A nanobody against a bacterial ABM domain-containing protein

The nanobody covers a surface of this ABM domain-containing protein where helices meet a strand and its preceding loop. Hydrophobic side chains form the middle of the site, with charged and polar groups around them.

Target sequence: MKPITMIVINWVKPGCEVEYRRWAEPVLDAMRHEPTFISTILHQDDEDSTRFMLYETWADRNDFFDIQMKKSYRLEYERILPGLLRAPREITFFEALRADFNFYT

Starting nanobody: EVQLVESGGGVVQPGRSLRLSCAASGFTLSRYYMHWVRQAPGKGLEWIGNIILFGDLDYNPSLKSLVTISRDDSTNTLYLQMNSLRAEDTAIYYCARIAGQSRDVSDRYSGSWGKGTLVTVSS

Predicted complex (target, then binder):
């Protein structure tokens, strides 16, 4: 069982930032309860408010590709997302070697 | 061993359509960015497009209206559908597994590449 980390960049159309979050955040709310979920952090670029980045990690690489990507709560989001983007979504995969977190405040 | 084998090339008349196939072995095709790239005689490599995950597609804007990339996960096969072919579409067509969604394919040494299939569009 190998973890998987991904960085997902969504290039949202100007004026669609709020709508993007309205579609994305329910998916994040659902997936956080999955047994293999580890973490996600949704970022907004501080110089380009239309550029969003997800930094997310799952415990089981095969589970992610074979099960998590196919969850019913993702279906409508995946259908809608291309219409909100000004460029194709970028996805880069990594293997996590070390994670250190500090949960102050 | 990662292998990519393109097929479906040949001589076609202008205005016709052609579908190319790329059989992948040694890996699950849908888990990687898979690209189509072509090289016309005497020209450099030209990126056509890529596909990953849910069928997320990205195309060269100049070719987007002429091509469709798809895949069949049950056969681990990548496809390129080309329509309304023109003489300038004559090229060797490659499938490739290249990290990320990079549109810059000027260097064939990155990634895993098939040997290509020749398409000749000629009257």
């Amino acid at each position: 069982m190998k973890p998987i980390t991904m960085i997902v960049i969504n290039w949202v159309k100007p004026g669609c930032e709020v709508e993007y979050r309205r579609w994305a955040e329910p998916v994040l709310d659902a997936m956080r309860h999955e047994p293999t979920f580890i973490s996600t952090i949704l970022h907004q670029d501080d110089e380009d408010s239309t550029r969003f980045m997800l930094y997310e990690t799952w415990a089981d690489r095969n589970d992610f590709f074979d099960i998590q990507m196919k969850k019913s709560y993702r279906l409508e989001y995946e259908r809608i997302l291309p219409g909100l983007l000004r460029a194709p979504r970028e996805i880069t995969f990594f293997e996590a070697l070390r994670a250190d977190f500090n949960f102050y405040t | 061993e990662v292998q990519l084998v393109e097929s479906g090339g040949g001589v076609v008349q202008p205005g016709r359509s052609l579908r190319l196939s790329c059989a992948a072995s040694g890996f699950t095709l849908s888990r990687y960015y898979m690209h189509w790239v072509r090289q016309a005689p005497g020209k450099g490599l030209e990126w056509i497009g890529n596909i990953i995950l849910f069928g997320d597609l990205d195309y060269n804007p100049s070719l987007k209206s002429l091509v469709t990339i798809s895949r069949d996960d049950s056969t681990n096969t990548l496809y390129l559908q080309m329509n309304s072919l023109r003489a300038e579409d004559t090229a060797i067509y490659y499938c490739a597994r290249i990290a990320g969604q990079s549109r810059d394919v000027s260097d064939r040494y990155s990634g895993s590449w098939g040997k290509g299939t020749l398409v000749t569009v000629s009257s």

Numbering runs sequentially along each chain and follows no antibody scheme. All structures are computed, and every verdict on binding is a prediction from a modelled interface score, not a measurement.

On the target, the helices present R61, N62, F64, F65, D66, M69, K70 and E78, the loop P88 and R89, and the strand E90, I91 and F93. In the starting binder, CDR1 places R31 against the helical side and Y33 against the strand. CDR2 brings I52, L53 and F54 to the hydrophobic middle and D56 and D58 to the loop, while Q101 of CDR3 meets target E90. Each variant carries replacements in the binder and is compared with the current lead, the best design up to that point.

1. L53->F in CDR2 ranks about level with the starting design. Leucine lies against target F65, M69, I91 and F93. The ring keeps these partners and reaches F64, while binder F54 picks up target I91. The patch appears to accept a larger hydrophobic group without rewarding it, and L53 stays.

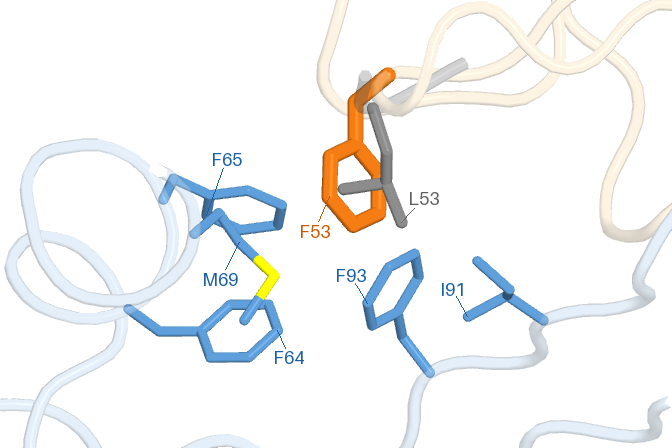
L53->F beside target F64, F65, M69, I91 and F93, with the old side chain gray, the new one orange and target residues blue. The close-ups each come from a single predicted structure, whose polar contacts are dashed; the text counts only contacts that most of the models share.

2. R31->H in CDR1 is superior by the score and becomes the current lead. Arginine forms a salt bridge with target D66 but sits near the like charge of R61. Histidine hydrogen-bonds to D66, rests on N62 and F65, and bonds to R61 through its own backbone. Binder Y32 gains target R61, and binder Y33 gains target F93 as L53 loses it. Relief of repulsion plausibly outweighs the lost salt bridge.

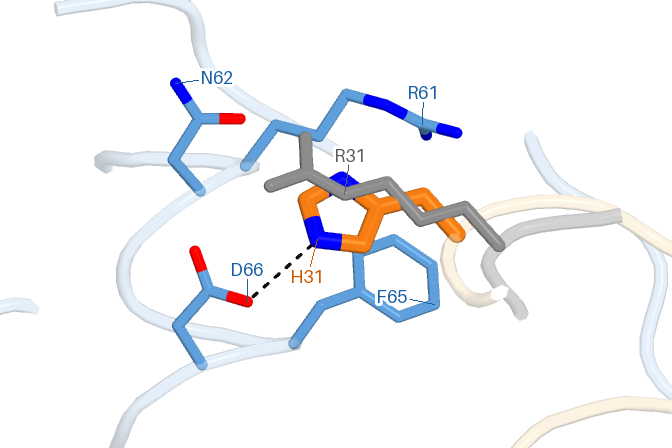
R31->H with target R61, N62, F65 and D66.

3. L53->I + D56->F + D58->Q ranks far worse, and no reliable bound arrangement emerges. In the current lead, these CDR2 positions supply hydrophobic packing, a salt bridge to target R89 and contact with target P88, respectively. Removing the bridge may contribute, but the individual effects cannot be separated.

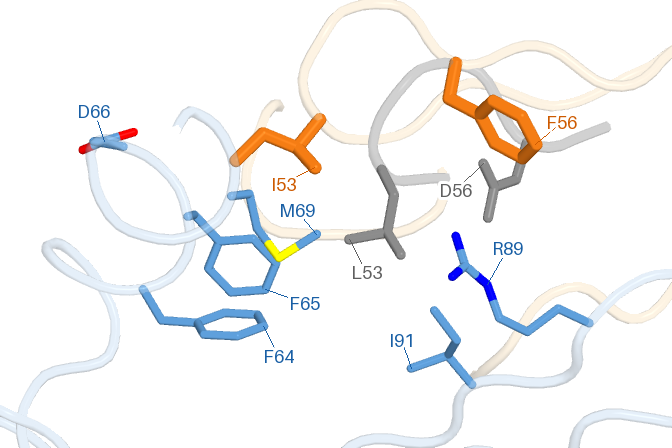
L53->I and D56->F among target F64, F65, D66, M69, R89 and I91.

4. With D58->I in CDR2, the modelled interaction gets weaker. Either side chain rests on target P88. Elsewhere, binder L53 loses target M69, while binder I52 and Q101 gain contacts with target F93 and R89. These mixed shifts give no clear cause, though a hydrophobic partner for the proline evidently brings no advantage.

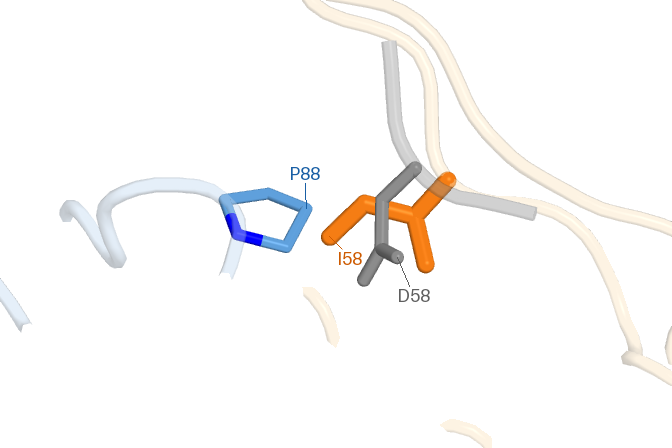
D58->I next to target P88.

5. L57->P in CDR2 is expected to hurt. Leucine only grazes target P88, and proline makes no lasting contact, so little is lost directly. However, binder L53 loses target I91 and binder F54 loses target E78. Proline restricts the backbone and removes an amide hydrogen, which may displace these neighbours.

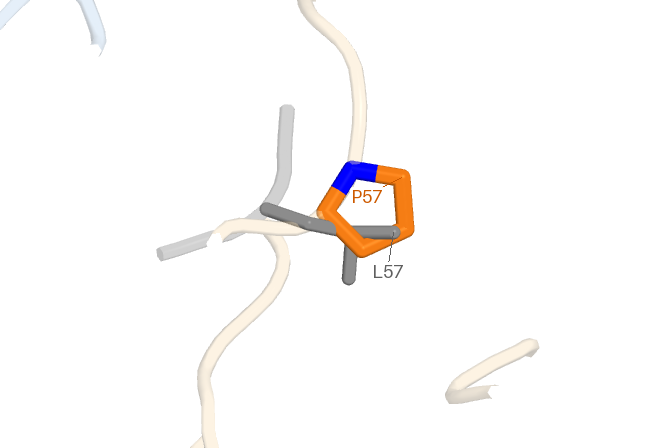
L57->P, with no target residue near enough to draw.

6. H31->Y + Y33->I + D56->W is far inferior by the score, and the binder cannot be placed with confidence. The variant removes the side chains that hydrogen-bond to target D66 and the I91 backbone, along with the charge that pairs with R89. Disturbing CDR1 and CDR2 together may leave too little to orient the binder.

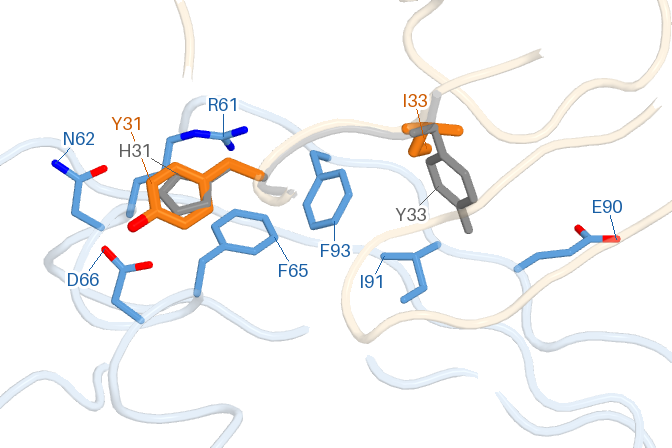
H31->Y and Y33->I, laid onto the earlier design's pose, with target R61, N62, F65, D66, I91 and F93.

7. Y32->F + Y33->F + L57->F ranks worse. In CDR1, F32 still lies against target R61 and F33 against I91 and F93, but the hydrogen bond to the I91 backbone disappears with the Y33 hydroxyl. Binder F57 finds no steady partner. The missing bond is a reasonable suspect, although this variant does not isolate it.

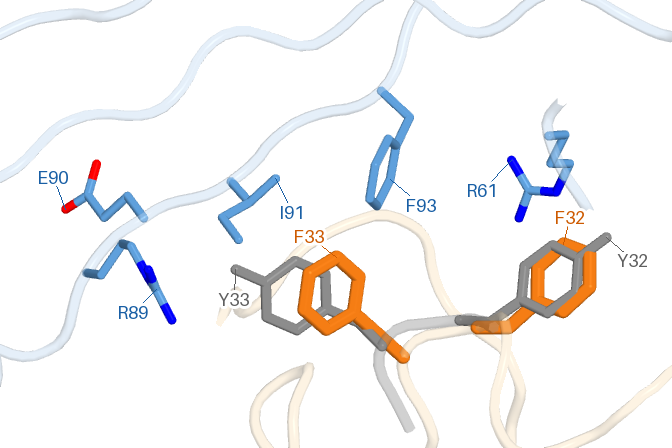
Y32->F and Y33->F with target R61, R89, E90, I91 and F93.

8. Y33->W is inferior to the current lead by the score. Tryptophan preserves both the backbone hydrogen bond and the packing at target I91, but loses F93, which binder I52 now touches. A ring with a donor is therefore not sufficient, and the shape of tyrosine probably suits this stretch of strand better.

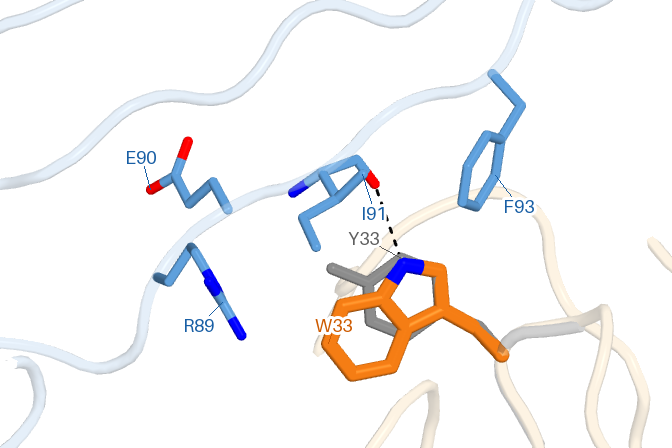
Y33->W against target R89, E90, I91 and F93.

9. L57->I leaves the ranking essentially unchanged and is not carried forward. Both isomers merely brush target P88, and no other contact shifts, as might be expected of a conservative replacement at the rim.

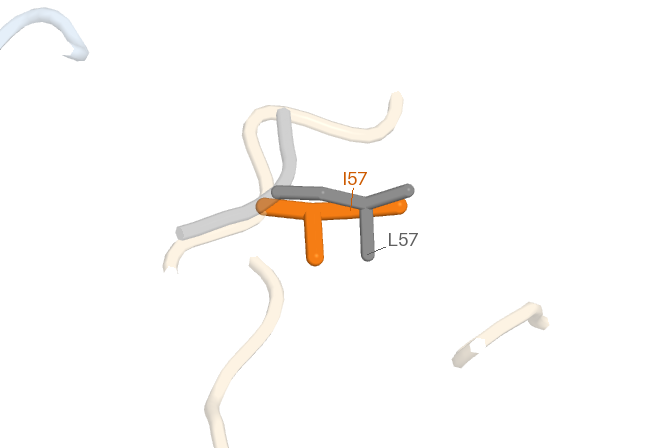
L57->I, with no target residue within drawing range.

10. Y33->G ranks far worse, yielding no dependable model of the complex. Glycine has neither the ring that covers target I91 and F93 nor the hydroxyl that bonds to the strand, and it may also loosen CDR1. So large an effect from one replacement points to Y33 as an anchor.

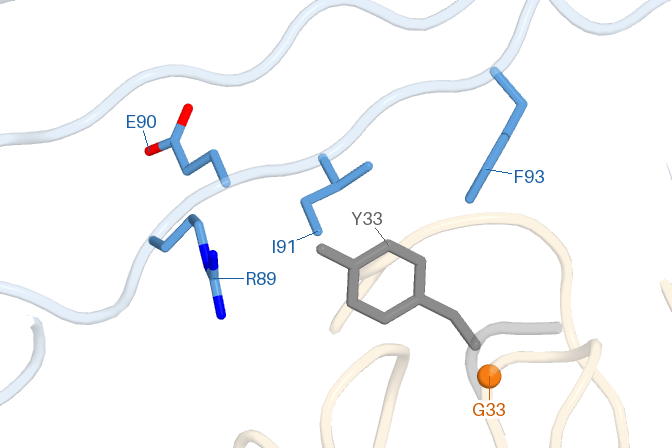
Y33->G facing target R89, E90, I91 and F93.

11. D56->Y in CDR2 weakens the modelled interaction. Aspartate pairs with target R89 at the price of lying near the acidic E78. Tyrosine hydrogen-bonds to both and packs against them and I91, but cannot form a salt bridge. The charge pair seems to be worth more than the wider neutral contact.

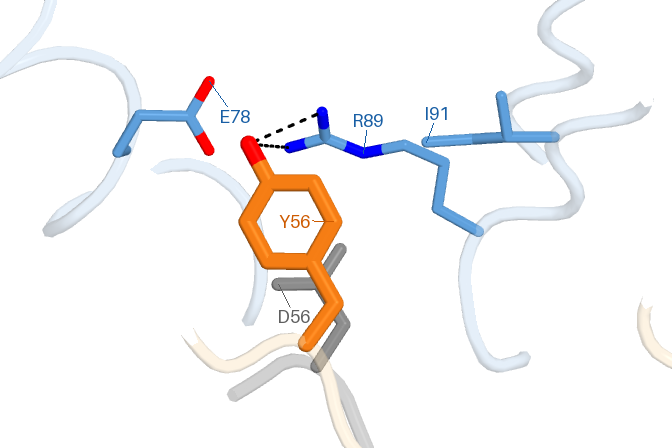
D56->Y with target E78, R89 and I91.

12. F54->V in CDR2 ranks better and joins H31 in the current lead. Phenylalanine rests on target E78, whereas valine touches both E78 and M69. Binder L53 also reaches target F64, and binder I52 gains F93. The smaller side chain may let the whole loop settle more closely on the hydrophobic patch.

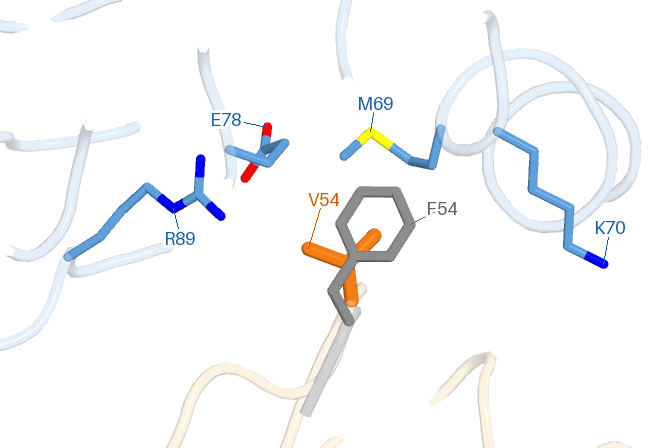
F54->V near target M69, K70, E78 and R89.

13. Y33->R + L53->F + D58->S is expected to hurt greatly, and its placement on the target is uncertain. F53 was neutral in the starting design, so suspicion falls more on the other replacements. Arginine removes the aromatic cover of target I91 and F93, and serine shortens the side chain at target P88, but the blame cannot be apportioned.

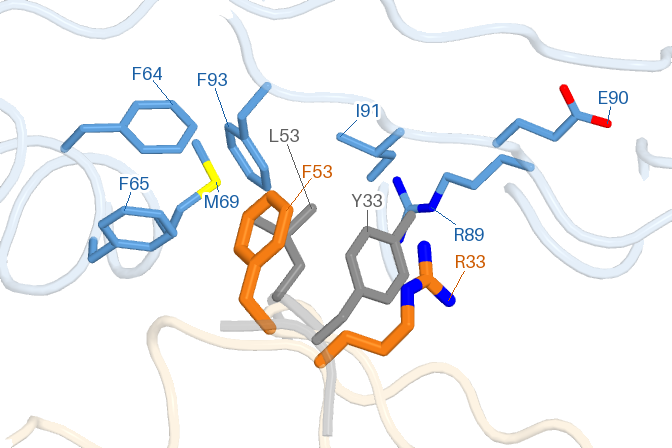
Y33->R and L53->F with target F64, F65, M69, R89, E90, I91 and F93.

14. H31->M proves far inferior by the score, with no trustworthy bound geometry. Methionine could in principle pack on target F65, but it cannot reproduce the histidine's hydrogen bond to D66. The polar surroundings of target R61, N62 and D66 appear to prefer a compact hydrogen-bonding group to a flexible hydrophobic one.

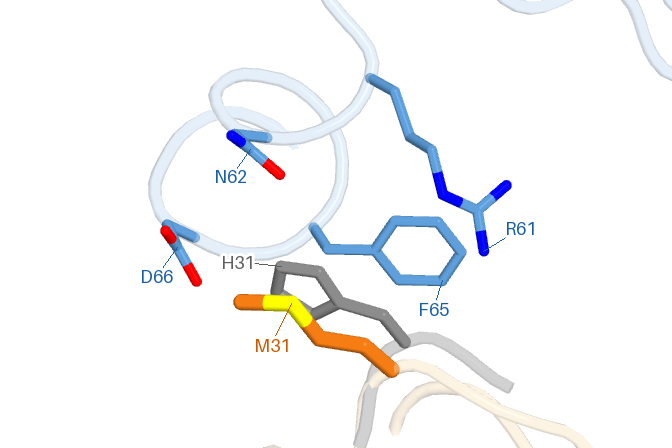
H31->M beside target R61, N62, F65 and D66.

15. With V54->Y, the design ranks worse. Tyrosine keeps contact with target M69 and E78 and adds a hydrogen bond to the M69 backbone. Meanwhile binder L53 loses target F64 and F65, and binder H31 loses its packing on N62. As with phenylalanine, a large ring here seems to compromise the fit of other residues.

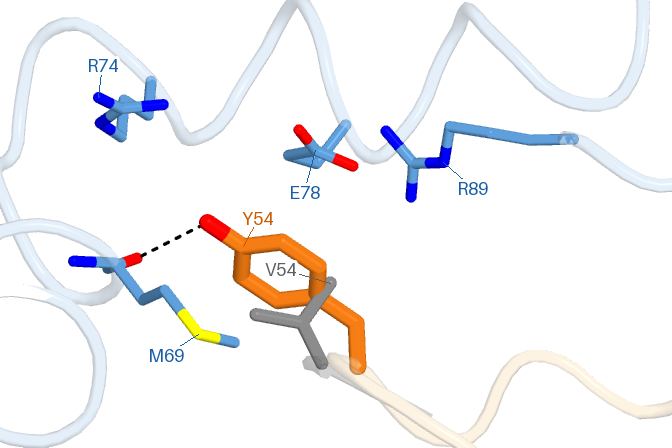
V54->Y among target M69, R74, E78 and R89.

16. G55->S + S102->R + Y109->S strengthens the modelled interaction, and all three enter the current lead. Position 55 lies in CDR2 and the others in CDR3, and none touches the target steadily before or after. Binder Q101 gains a hydrogen bond to the backbone of target R89, while binder V54 loses E78. That bond also appears in poorer variants, so the contacts do not explain the gain, and no single replacement can be credited.

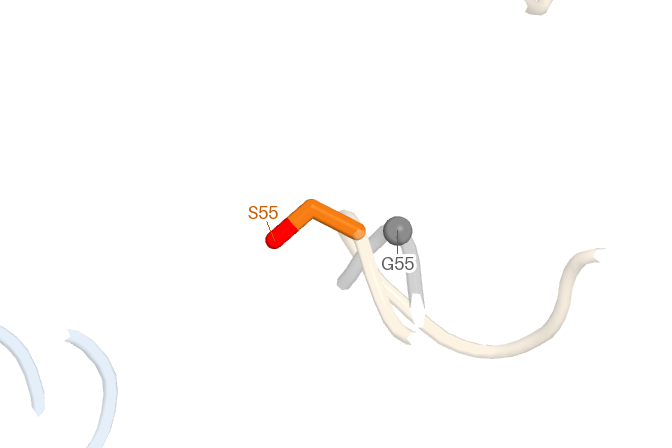
G55->S, with no target residue close enough to show.

17. Y33->T is inferior by the score. Threonine retains a hydroxyl but only skims target F93, losing both the packing and the backbone hydrogen bond at I91. It is presumably too short to span the gap that tyrosine fills.

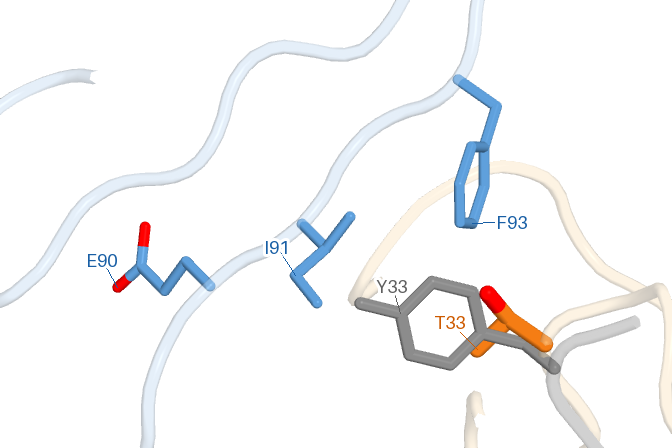
Y33->T opposite target E90, I91 and F93.

18. S30->F in CDR1 ranks worse than the current lead. Serine makes glancing contact with target F65 and D66, whereas the ring packs against F65 and K70. Binder V54, however, loses target M69, suggesting that bulk at the edge disturbs packing nearer the centre.

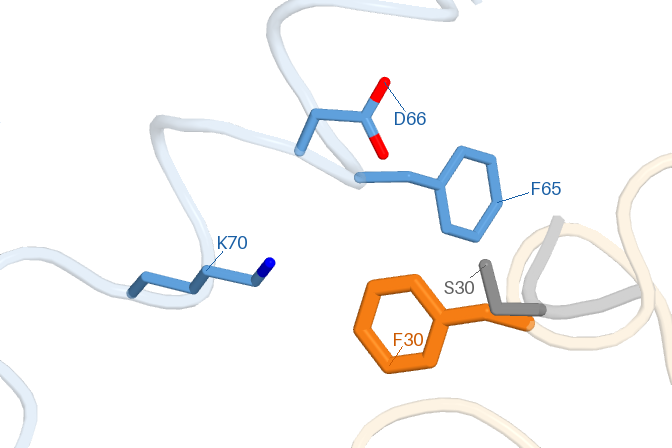
S30->F with target F65, D66 and K70.

19. R103->A in CDR3 makes no appreciable difference to the score, and R103 is retained. Arginine only brushes target P88, and alanine has no persistent contact. Binder Q101 gains a hydrogen bond to the backbone of target I91, without evident net benefit.

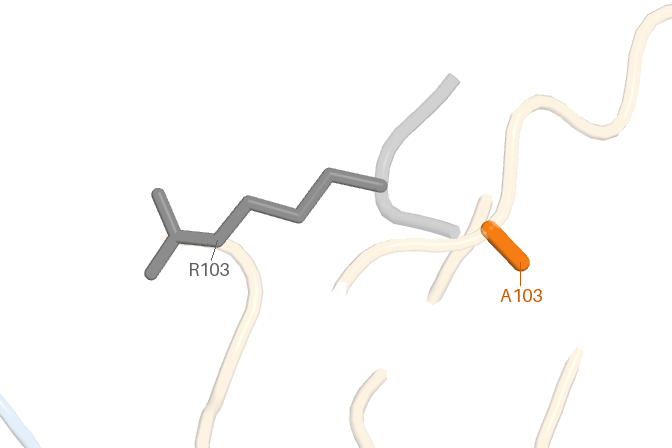
R103->A, with the old binder laid onto the new pose and no target residue near enough to draw.

The best design overall is variant 16, which carries R31->H + F54->V + G55->S + S102->R + Y109->S. It ranks far better than the start, and its interface is predicted with confidence.

Final nanobody: EVQLVESGGGVVQPGRSLRLSCAASGFTLSHYYMHWVRQAPGKGLEWIGNIILVSDLDYNPSLKSLVTISRDDSTNTLYLQMNSLRAEDTAIYYCARIAGQRRDVSDRSSGSWGKGTLVTVSS

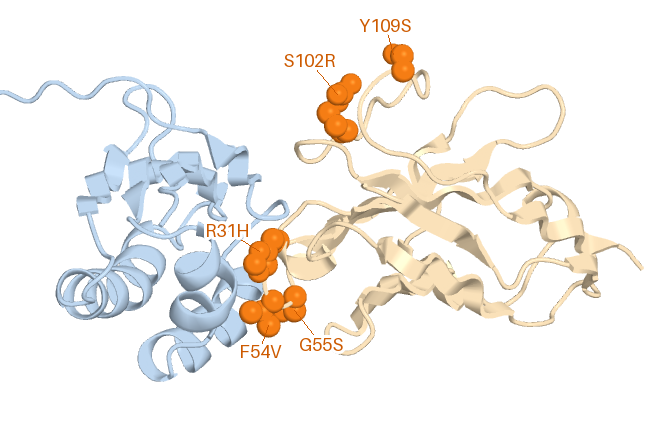
The final complex, with the target pale blue, the binder pale orange and side chains that differ from the start as orange spheres.

The predictions favor a binder that covers the target's hydrophobic middle and makes specific polar contacts on either side. In CDR1, histidine at 31 hydrogen-bonds among target R61, N62 and D66 without arginine's full positive charge. Tyrosine at 33 both bonds to the I91 backbone and covers I91 and F93, and every variant lacking it ranks lower.

In CDR2, the favored arrangement has hydrophobic I52 on target F93, leucine at 53 across target F64, F65, M69 and I91, and a compact valine at 54 on M69. Aspartate is preferred at 56, where it pairs with target R89, and at 58, beside target P88. From CDR3, Q101 bonds to the target's R89 backbone and rests on E90.

The predictions disfavor aromatic bulk at binder positions 30, 54 and 56, methionine at 31, proline at 57 and isoleucine at 58. On this surface, added contacts are not expected to help when they cost the salt bridge to R89 or loosen the central packing.